# Designing a minibinder for a bacterial glutamyl-tRNA amidotransferase

An arginine on one helix of the target, a bacterial glutamyl-tRNA amidotransferase, offers a binder both a positive charge and a long stem to lie against. The binder here is an 84-residue helical protein. Every structure and outcome below comes from computation, not experiment.

Target sequence: MMLHDTIKKELPEAMKARDTERLRAVRNLLAALTNEAVAKGKKPQEILTDEEVIIVVKRLSKQRKDSIAQFQDAGRTDLVVGEETELSYLQKYLPEEMNEEGVRAIIQAKKTELGISDTSGTGALMAGVMKELKGKADGGMIKKIVDEILG

Starting binder: MDEFKKKFEKMLEELRKLAEAYRKLEKKGKGKEYAYYAFKNLEDFVDRAEAFLKKGLTLKEMKFIYKRMQDQKEIYEKALKKLQ

Backbone model:
């Protein structure tokens, strides 16, 4: 069963469980999937591929992370709690992710192993770490850290 | 601060009108479950933003949330036009 259909099936489960935050998160996600289909010129009722769904989930997760960072920096822990709850639900649909510190450590180790010391080796370093990080970390984060390390 | 708060409140009104447009669309049987989801999501978003405003927001926090309101409005207006 496609991931999009799995998410649709969560609505009646959340209603039955009276889980208001889960219901809101699932409803928000389903609407975002339709918005994505429309943005791509597709029919509103079109079911997205698993890859397309994951892209939307990642985008929404980033929005929650940005809000958390903003409110934490401002000392607004009262506003952070709601964002963290929504983020936790979205993360259920994502592959297990390594944190930035772990990713940086792997990239540093690979850089040393391959003897790469400057930006001319960016492609080789990216290729080397992707074997280990594929499915474990965001490609954009990997690229950012590679650039920071070699820059 | 006072001027931006008025802008923030105006955006809240605009999002409520957009939510009502989706409610009307759903009542006509158009957009199916999506029209209902859009209505509820916009309603929930506006209610939360309004509650935050009543609790007190700095100018920086208002600008951050305002940008999110703008993004939501653009996305849902585009989808509404497609649904007619």
């Amino acid at each position: 069963m496609m991931l999009h259909d799995t998410i649709k099936k969560e609505l009646p489960e959340a209603m039955k469980a009276r889980d208001t935050e889960r219901l809101r998160a699932v409803r928000n996600l389903l609407a975002a999937l339709t918005n994505e289909a429309v943005a791509k010129g597709k029919k509103p009722q079109e079911i997205l591929t698993d890859e397309e769904v994951i892209i939307v989930v990642k985008r929404l997760s980033k929005q929650r992370k940005d809000s958390i960072a903003q409110f934490q920096d401002a000392g607004r822990t009262d506003l952070v709690v709601g964002e963290e709850t929504e983020l936790s639900y979205l993360q259920k649909y994502l592959p297990e992710e390594m944190n930035e510190e772990g990713v940086r450590a792997i990239i540093q180790a690979k850089k040393t192993e391959l003897g790469i010391s400057d930006t001319s080796g960016t492609g080789a370093l990216m290729a080397g770490v992707m074997k280990e990080l594929k499915g474990k970390a965001d490609g954009g984060m990997i690229k950012k850290i590679v650039d920071e390390i070699l820059g | 601060m006072d001027e931006f708060k008025k802008k923030f409140e105006k955006m809240l009104e605009e999002l409520r009108k957009l939510a009502e447009a989706y409610r009307k669309l759903e009542k006509k049987g158009k957009g199916k479950e999506y029209a209902y989801y859009a209505f509820k999501n916009l309603e929930d978003f506006v209610d939360r933003a309004e509650a935050f405003l009543k609790k007190g927001l700095t100018l920086k926090e208002m600008k951050f949330i305002y940008k999110r309101m703008q993004d939501q409005k653009e996305i849902y207006e585009k989808a509404l036009k497609k649904l007619q």

Each step makes mutations in the parent, the best binder so far. Mutated residues are always the binder's, and the partners they touch are the target's.

Step 1. Is binding impaired by Y37N? Tyr37, on helix 2, rests against the target's Leu11, Arg27 and Leu30. Result: Yes, predicted binding is severely impaired. Asn37 still reaches Leu11 and Arg27 but misses Leu30. This largely nonpolar patch probably needs a bigger, greasier side chain.

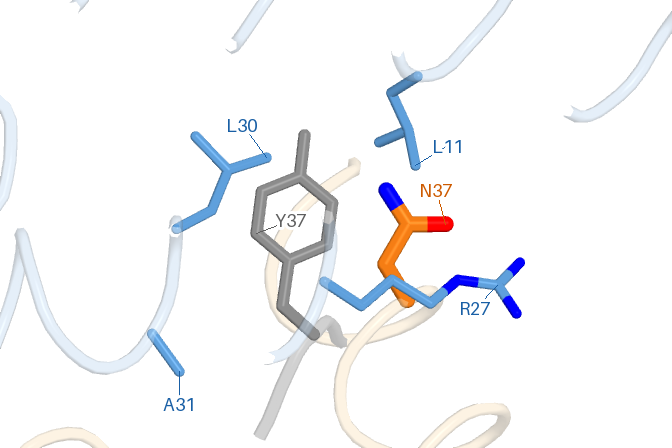
Y37N beside target Leu11, Arg27 and Leu30, with the old side chain gray, the new one orange and target residues blue. In every panel, a dashed line is a polar contact in that particular model; a bond that most other predictions lack is treated as absent in the text.

Step 2. Is Y76F worth synthesizing for tighter binding? The binder's Tyr76, on helix 3, only grazes the target's Ala31 and Asn35. Result: No, it is predicted to bind far worse. Phe76 settles against Ala31, while binder Tyr37 loses contact with Arg27. These changes do not readily explain so large a drop.

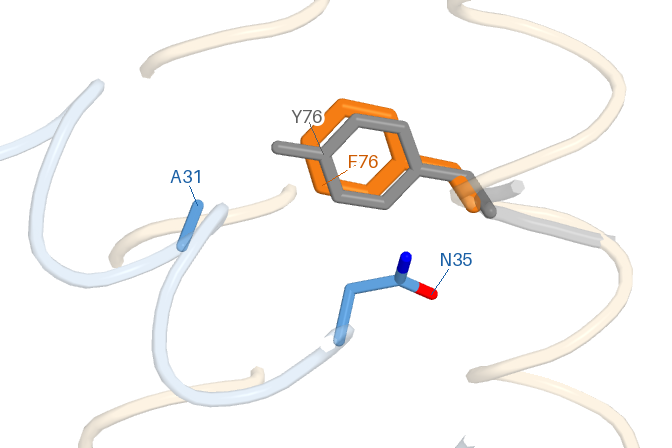
Y76F near target Ala31 and Asn35.

Step 3. Does R68L improve or worsen binding? Arg68, on helix 3, hydrogen-bonds to the target's Ser67 and Gln63 backbone, though it lies near the like-charged Arg64. Result: It worsens predicted binding. Leu68 merely brushes Ser67, suggesting that the lost hydrogen bonds outweigh any relief from repulsion.

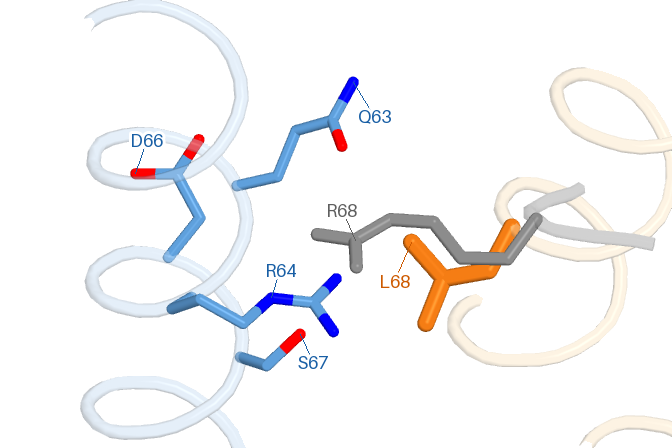
R68L with target Gln63, Arg64 and Ser67.

Step 4. Does F52L+Y76F show enhanced affinity over the parent? Phe52, on helix 2, meets the target's Leu79, and Tyr76 skims Ala31 and Asn35. Result: No, predicted affinity is greatly diminished. Leu52 retains Leu79 and Phe76 meets Ala31, but binder Tyr37 and Asn41 lose contacts with Arg27. Y76F alone does similar harm, so F52L cannot be judged.

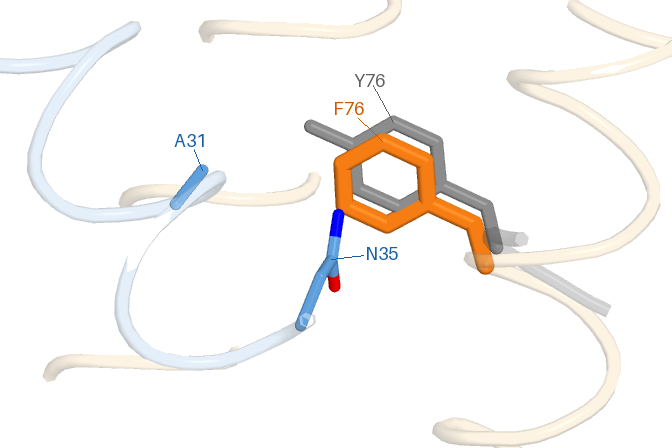
Y76F, one of this step's mutations, beside target Ala31 and Asn35.

Step 5. Is binding impaired by K55M+R68Q? Lys55, on helix 2, hardly reaches the target's Asp78, while Arg68 bonds to Gln63 and Ser67. Result: No, predicted binding is preserved, and the parent stays. Met55 lies against Asp78 and Leu79, and Gln68 keeps the Ser67 hydrogen bond that leucine cannot make. That bond may suffice, or Met55 may offset a loss.

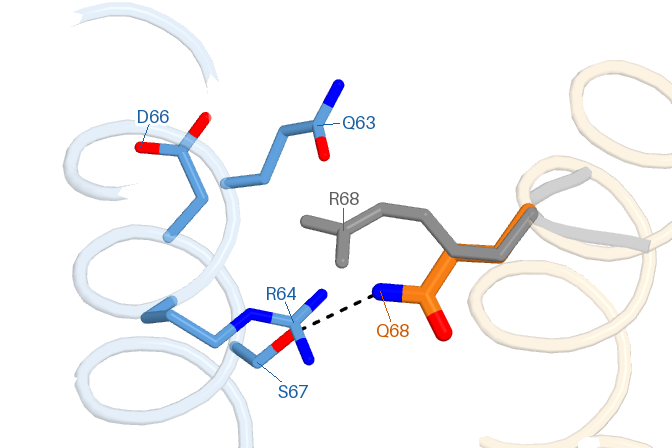
R68Q with target Gln63, Arg64 and Ser67.

Step 6. Is F64Y worth making for a tighter binder? Phe64, on helix 3, nestles against the target's Ser67, Gln70 and Phe71. Result: No, binding is expected to be much weaker. Tyr64 hydrogen-bonds to Ser67 but leaves Gln70 and Phe71. The hydroxyl apparently draws the ring away from more valuable packing.

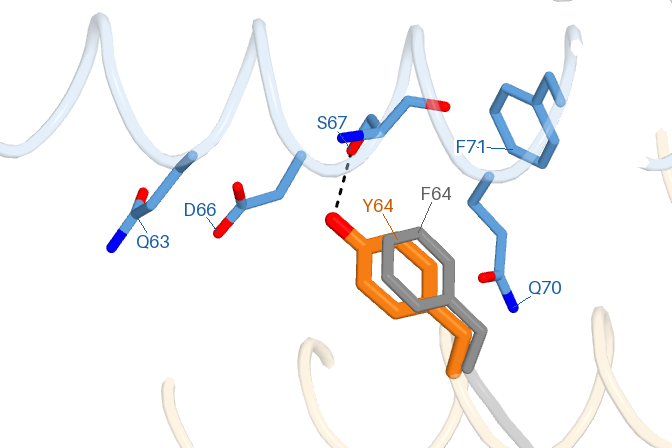
F64Y among target Ser67, Gln70 and Phe71.

Step 7. Does Y37E+R48K help or hurt binding? Tyr37 covers the target's Leu11, Arg27 and Leu30, and Arg48, also on helix 2, forms salt bridges with Glu83 and Glu86. Result: It hurts predicted binding badly. Glu37 pairs with Arg27 but misses Leu30, and Lys48 keeps only Glu86. Either loss could matter, and the new salt bridge does not appear to compensate.

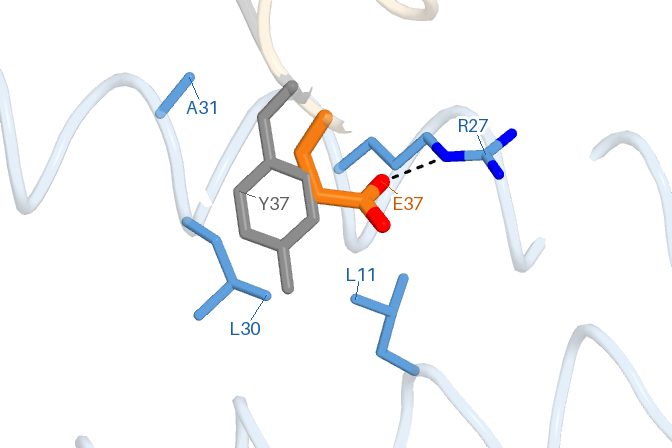
Y37E beside target Leu11, Arg27 and Leu30.

Step 8. Does Y37N+F39Y raise affinity over the parent? Tyr37 spans the target's Leu11, Arg27 and Leu30, whereas its helix neighbor Phe39 has no lasting partner. Result: No, computed affinity falls sharply. Asn37 hydrogen-bonds to Arg27 but again misses Leu30, and Tyr39 stays clear of the target. As step 1 suggests, losing the ring at 37 could account for this.

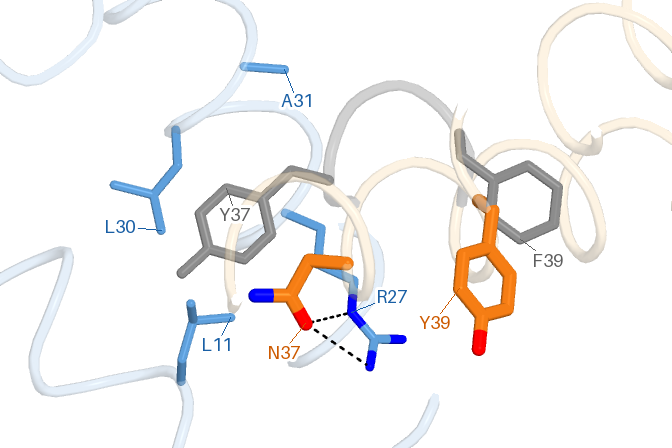
Y37N+F39Y, with target Leu11, Arg27 and Leu30 drawn.

Step 9. Is binding impaired by Y34V? The binder's Tyr34, on helix 2, lies along the target's Ala31, Thr34 and Asn35, hydrogen-bonding to the last. Result: Yes, modelled binding is impaired. Val34 keeps Thr34 and picks up Pro44 and Gln45, but gives up Ala31 and Asn35. Valine likely lacks the reach and polar tip this spot favors.

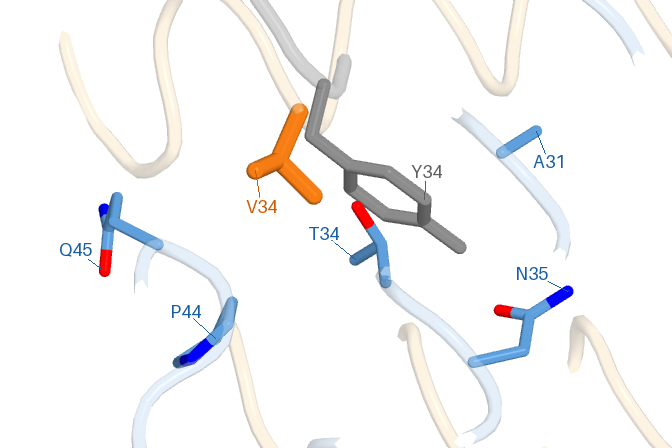
Y34V with target Ala31, Thr34, Asn35 and Pro44.

Step 10. Is E61W worth synthesizing for tighter binding? Glu61, on helix 3, leans on the target's Arg76 and forms a salt bridge with it. Result: No, it is predicted to bind far worse. Trp61 trades Arg76 for Gln70 and Ala74, and binder Phe64 loses its contact with Phe71. The bulky indole may crowd its neighbor.

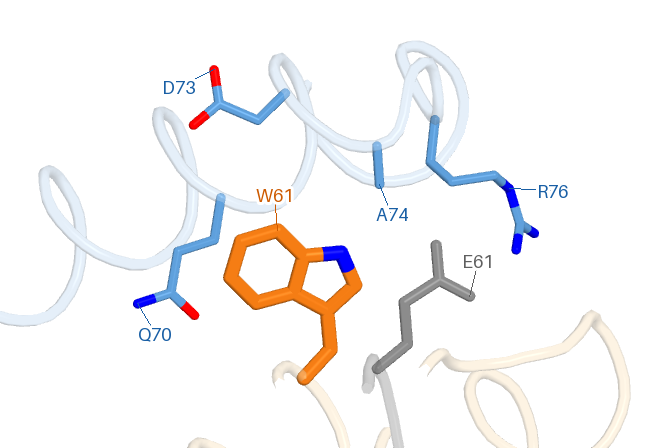
E61W near target Gln70, Ala74 and Arg76.

Step 11. Does N41F+R48L improve or worsen binding? Asn41, on helix 2, touches the target's Asn28 and hydrogen-bonds to Arg27, while Arg48 pairs with Glu83 and Glu86. Result: It greatly worsens predicted binding. Phe41 touches only Asn28, and Leu48 has no stable partner. Lost polar contacts are a plausible cause, but the mutations' shares cannot be separated.

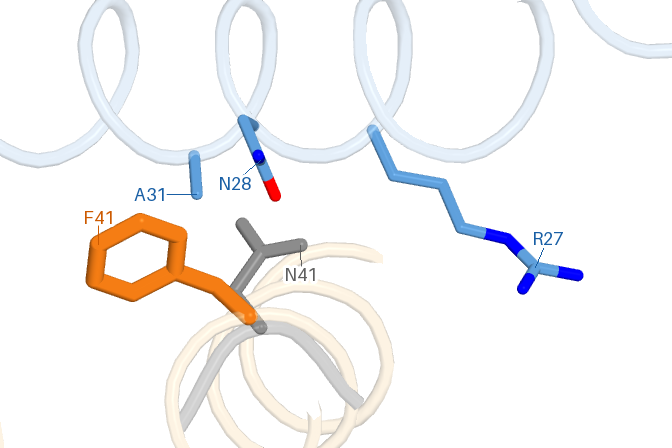
N41F beside target Arg27 and Asn28.

Step 12. Does G31N+N41H show enhanced affinity over the parent? Gly31, in a loop, makes no lasting target contact, and Asn41 engages Arg27 and Asn28. Result: Yes, predicted affinity is enhanced, and this becomes the parent. Asn31 reaches the target's Pro44, while His41 keeps Asn28 and lets go of Arg27. Binder Asp44 and Tyr76 gain hydrogen bonds to Asn28 and Asn35, respectively. These additions may explain the gain, though neither mutation can be credited alone.

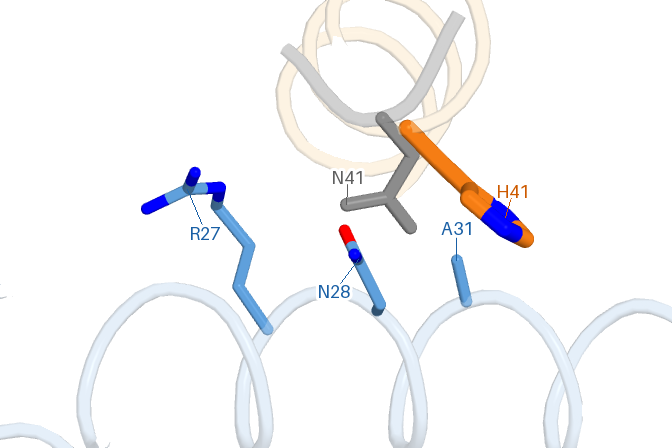
N41H beside target Arg27 and Asn28.

Step 13. Is binding impaired by E61L? In the new parent, Glu61 still forms its salt bridge with the target's Arg76. Result: Not at all; predicted binding is enhanced, and E61L is carried forward. Leu61 fits against Gln70, Phe71 and Ala74, and binder His41 gains a hydrogen bond to Asn28. Compact hydrophobic packing seems worth more than the salt bridge, with leucine fitting where tryptophan may be too large.

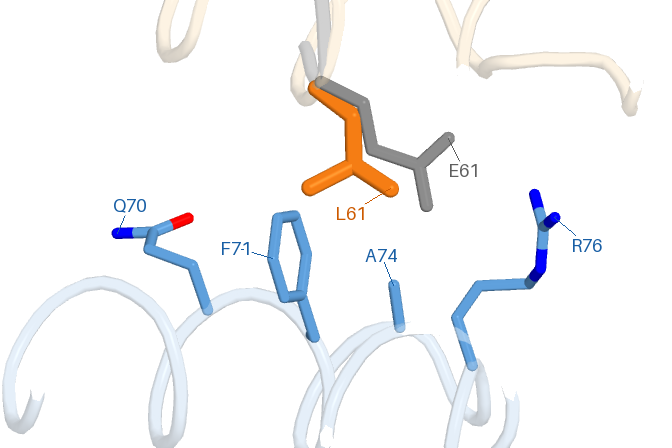
E61L among target Gln70, Phe71, Ala74 and Arg76.

Step 14. Is K40F worth making for a tighter binder? Lys40, on helix 2, holds its positive charge close to the target's Arg27. Result: Probably not; predicted binding looks unchanged, so the parent stays. Phe40 removes the like-charge pairing and lies against Arg27, suggesting that the repulsion costs little.

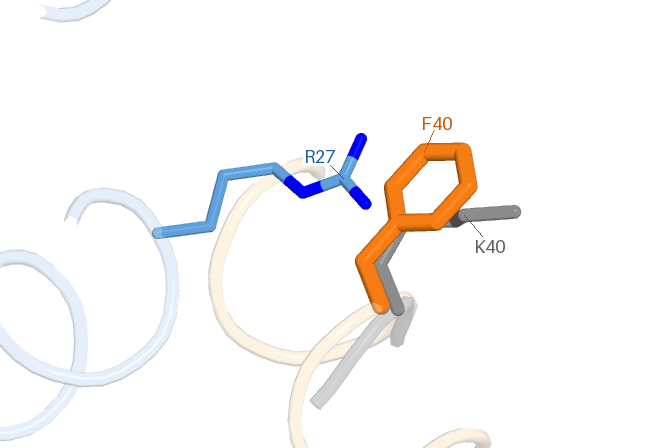
K40F beside target Arg27.

Step 15. Does L57E+Y76F help or hurt binding? Leu57, in a loop, grazes the target's Arg76 and Leu79, and the binder's Tyr76 now hydrogen-bonds to Asn35. Result: Neither; the prediction is about neutral, and the parent stays. Glu57 forms a salt bridge with Arg76, which loses its bond to the binder's Gly56 backbone. Phe76 touches Asn35 without a hydrogen bond. Gains may cancel losses, or this parent may tolerate Y76F better than the starting binder does.

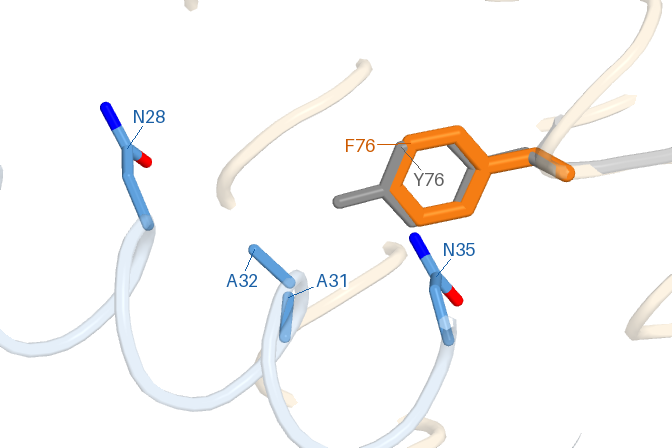
Y76F near target Ala31 and Asn35.

Step 16. Does L61F+Y76E raise affinity over the parent? Leu61 sits against the target's Gln70, Phe71 and Ala74, and Tyr76 bonds to Asn35. Result: No, computed affinity is much diminished. Phe61 loses Ala74, and Glu76 scarcely reaches Asn35. Excess bulk at 61, the missing ring at 76, or both could be responsible.

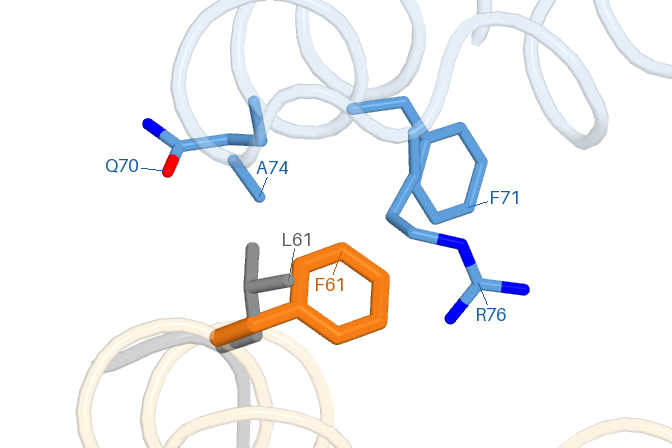
L61F among target Gln70, Phe71 and Ala74.

The best design is the one from step 13, carrying G31N+N41H+E61L. It is predicted to bind far better than the starting binder, with a confidently modelled interface.

Final binder: MDEFKKKFEKMLEELRKLAEAYRKLEKKGKNKEYAYYAFKHLEDFVDRAEAFLKKGLTLKLMKFIYKRMQDQKEIYEKALKKLQ

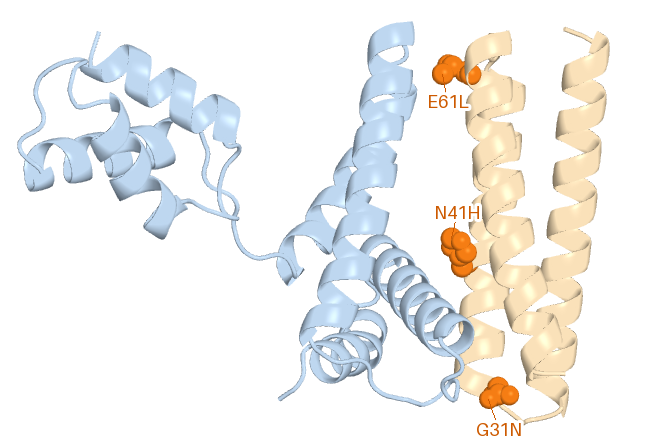
The final complex, with the target pale blue, the binder pale orange and side chains that differ from the start as orange spheres.

What does this target want from a binder? On helix 2, the predictions favor a large aromatic at 37 covering the target's Leu11, Arg27 and Leu30, and tyrosine at 34 reaching Asn35. They favor His41 beside the target's Asn28 together with Asn31 against Pro44, a pair tested only jointly. Arg48 looks worth keeping opposite the target's Glu83 and Glu86, though it is never changed alone.

On helix 3, they favor leucine at 61 and phenylalanine at 64 around the target's Gln70, a hydrogen-bonding side chain at 68 for Ser67, and tyrosine as the safest choice at 76 for Asn35. They disfavor small or acidic residues at 37, valine at 34, large rings at 61, a hydroxyl at 64 and leucine at 68. Throughout, a new hydrogen bond or salt bridge seems a poor trade for well-fitted packing.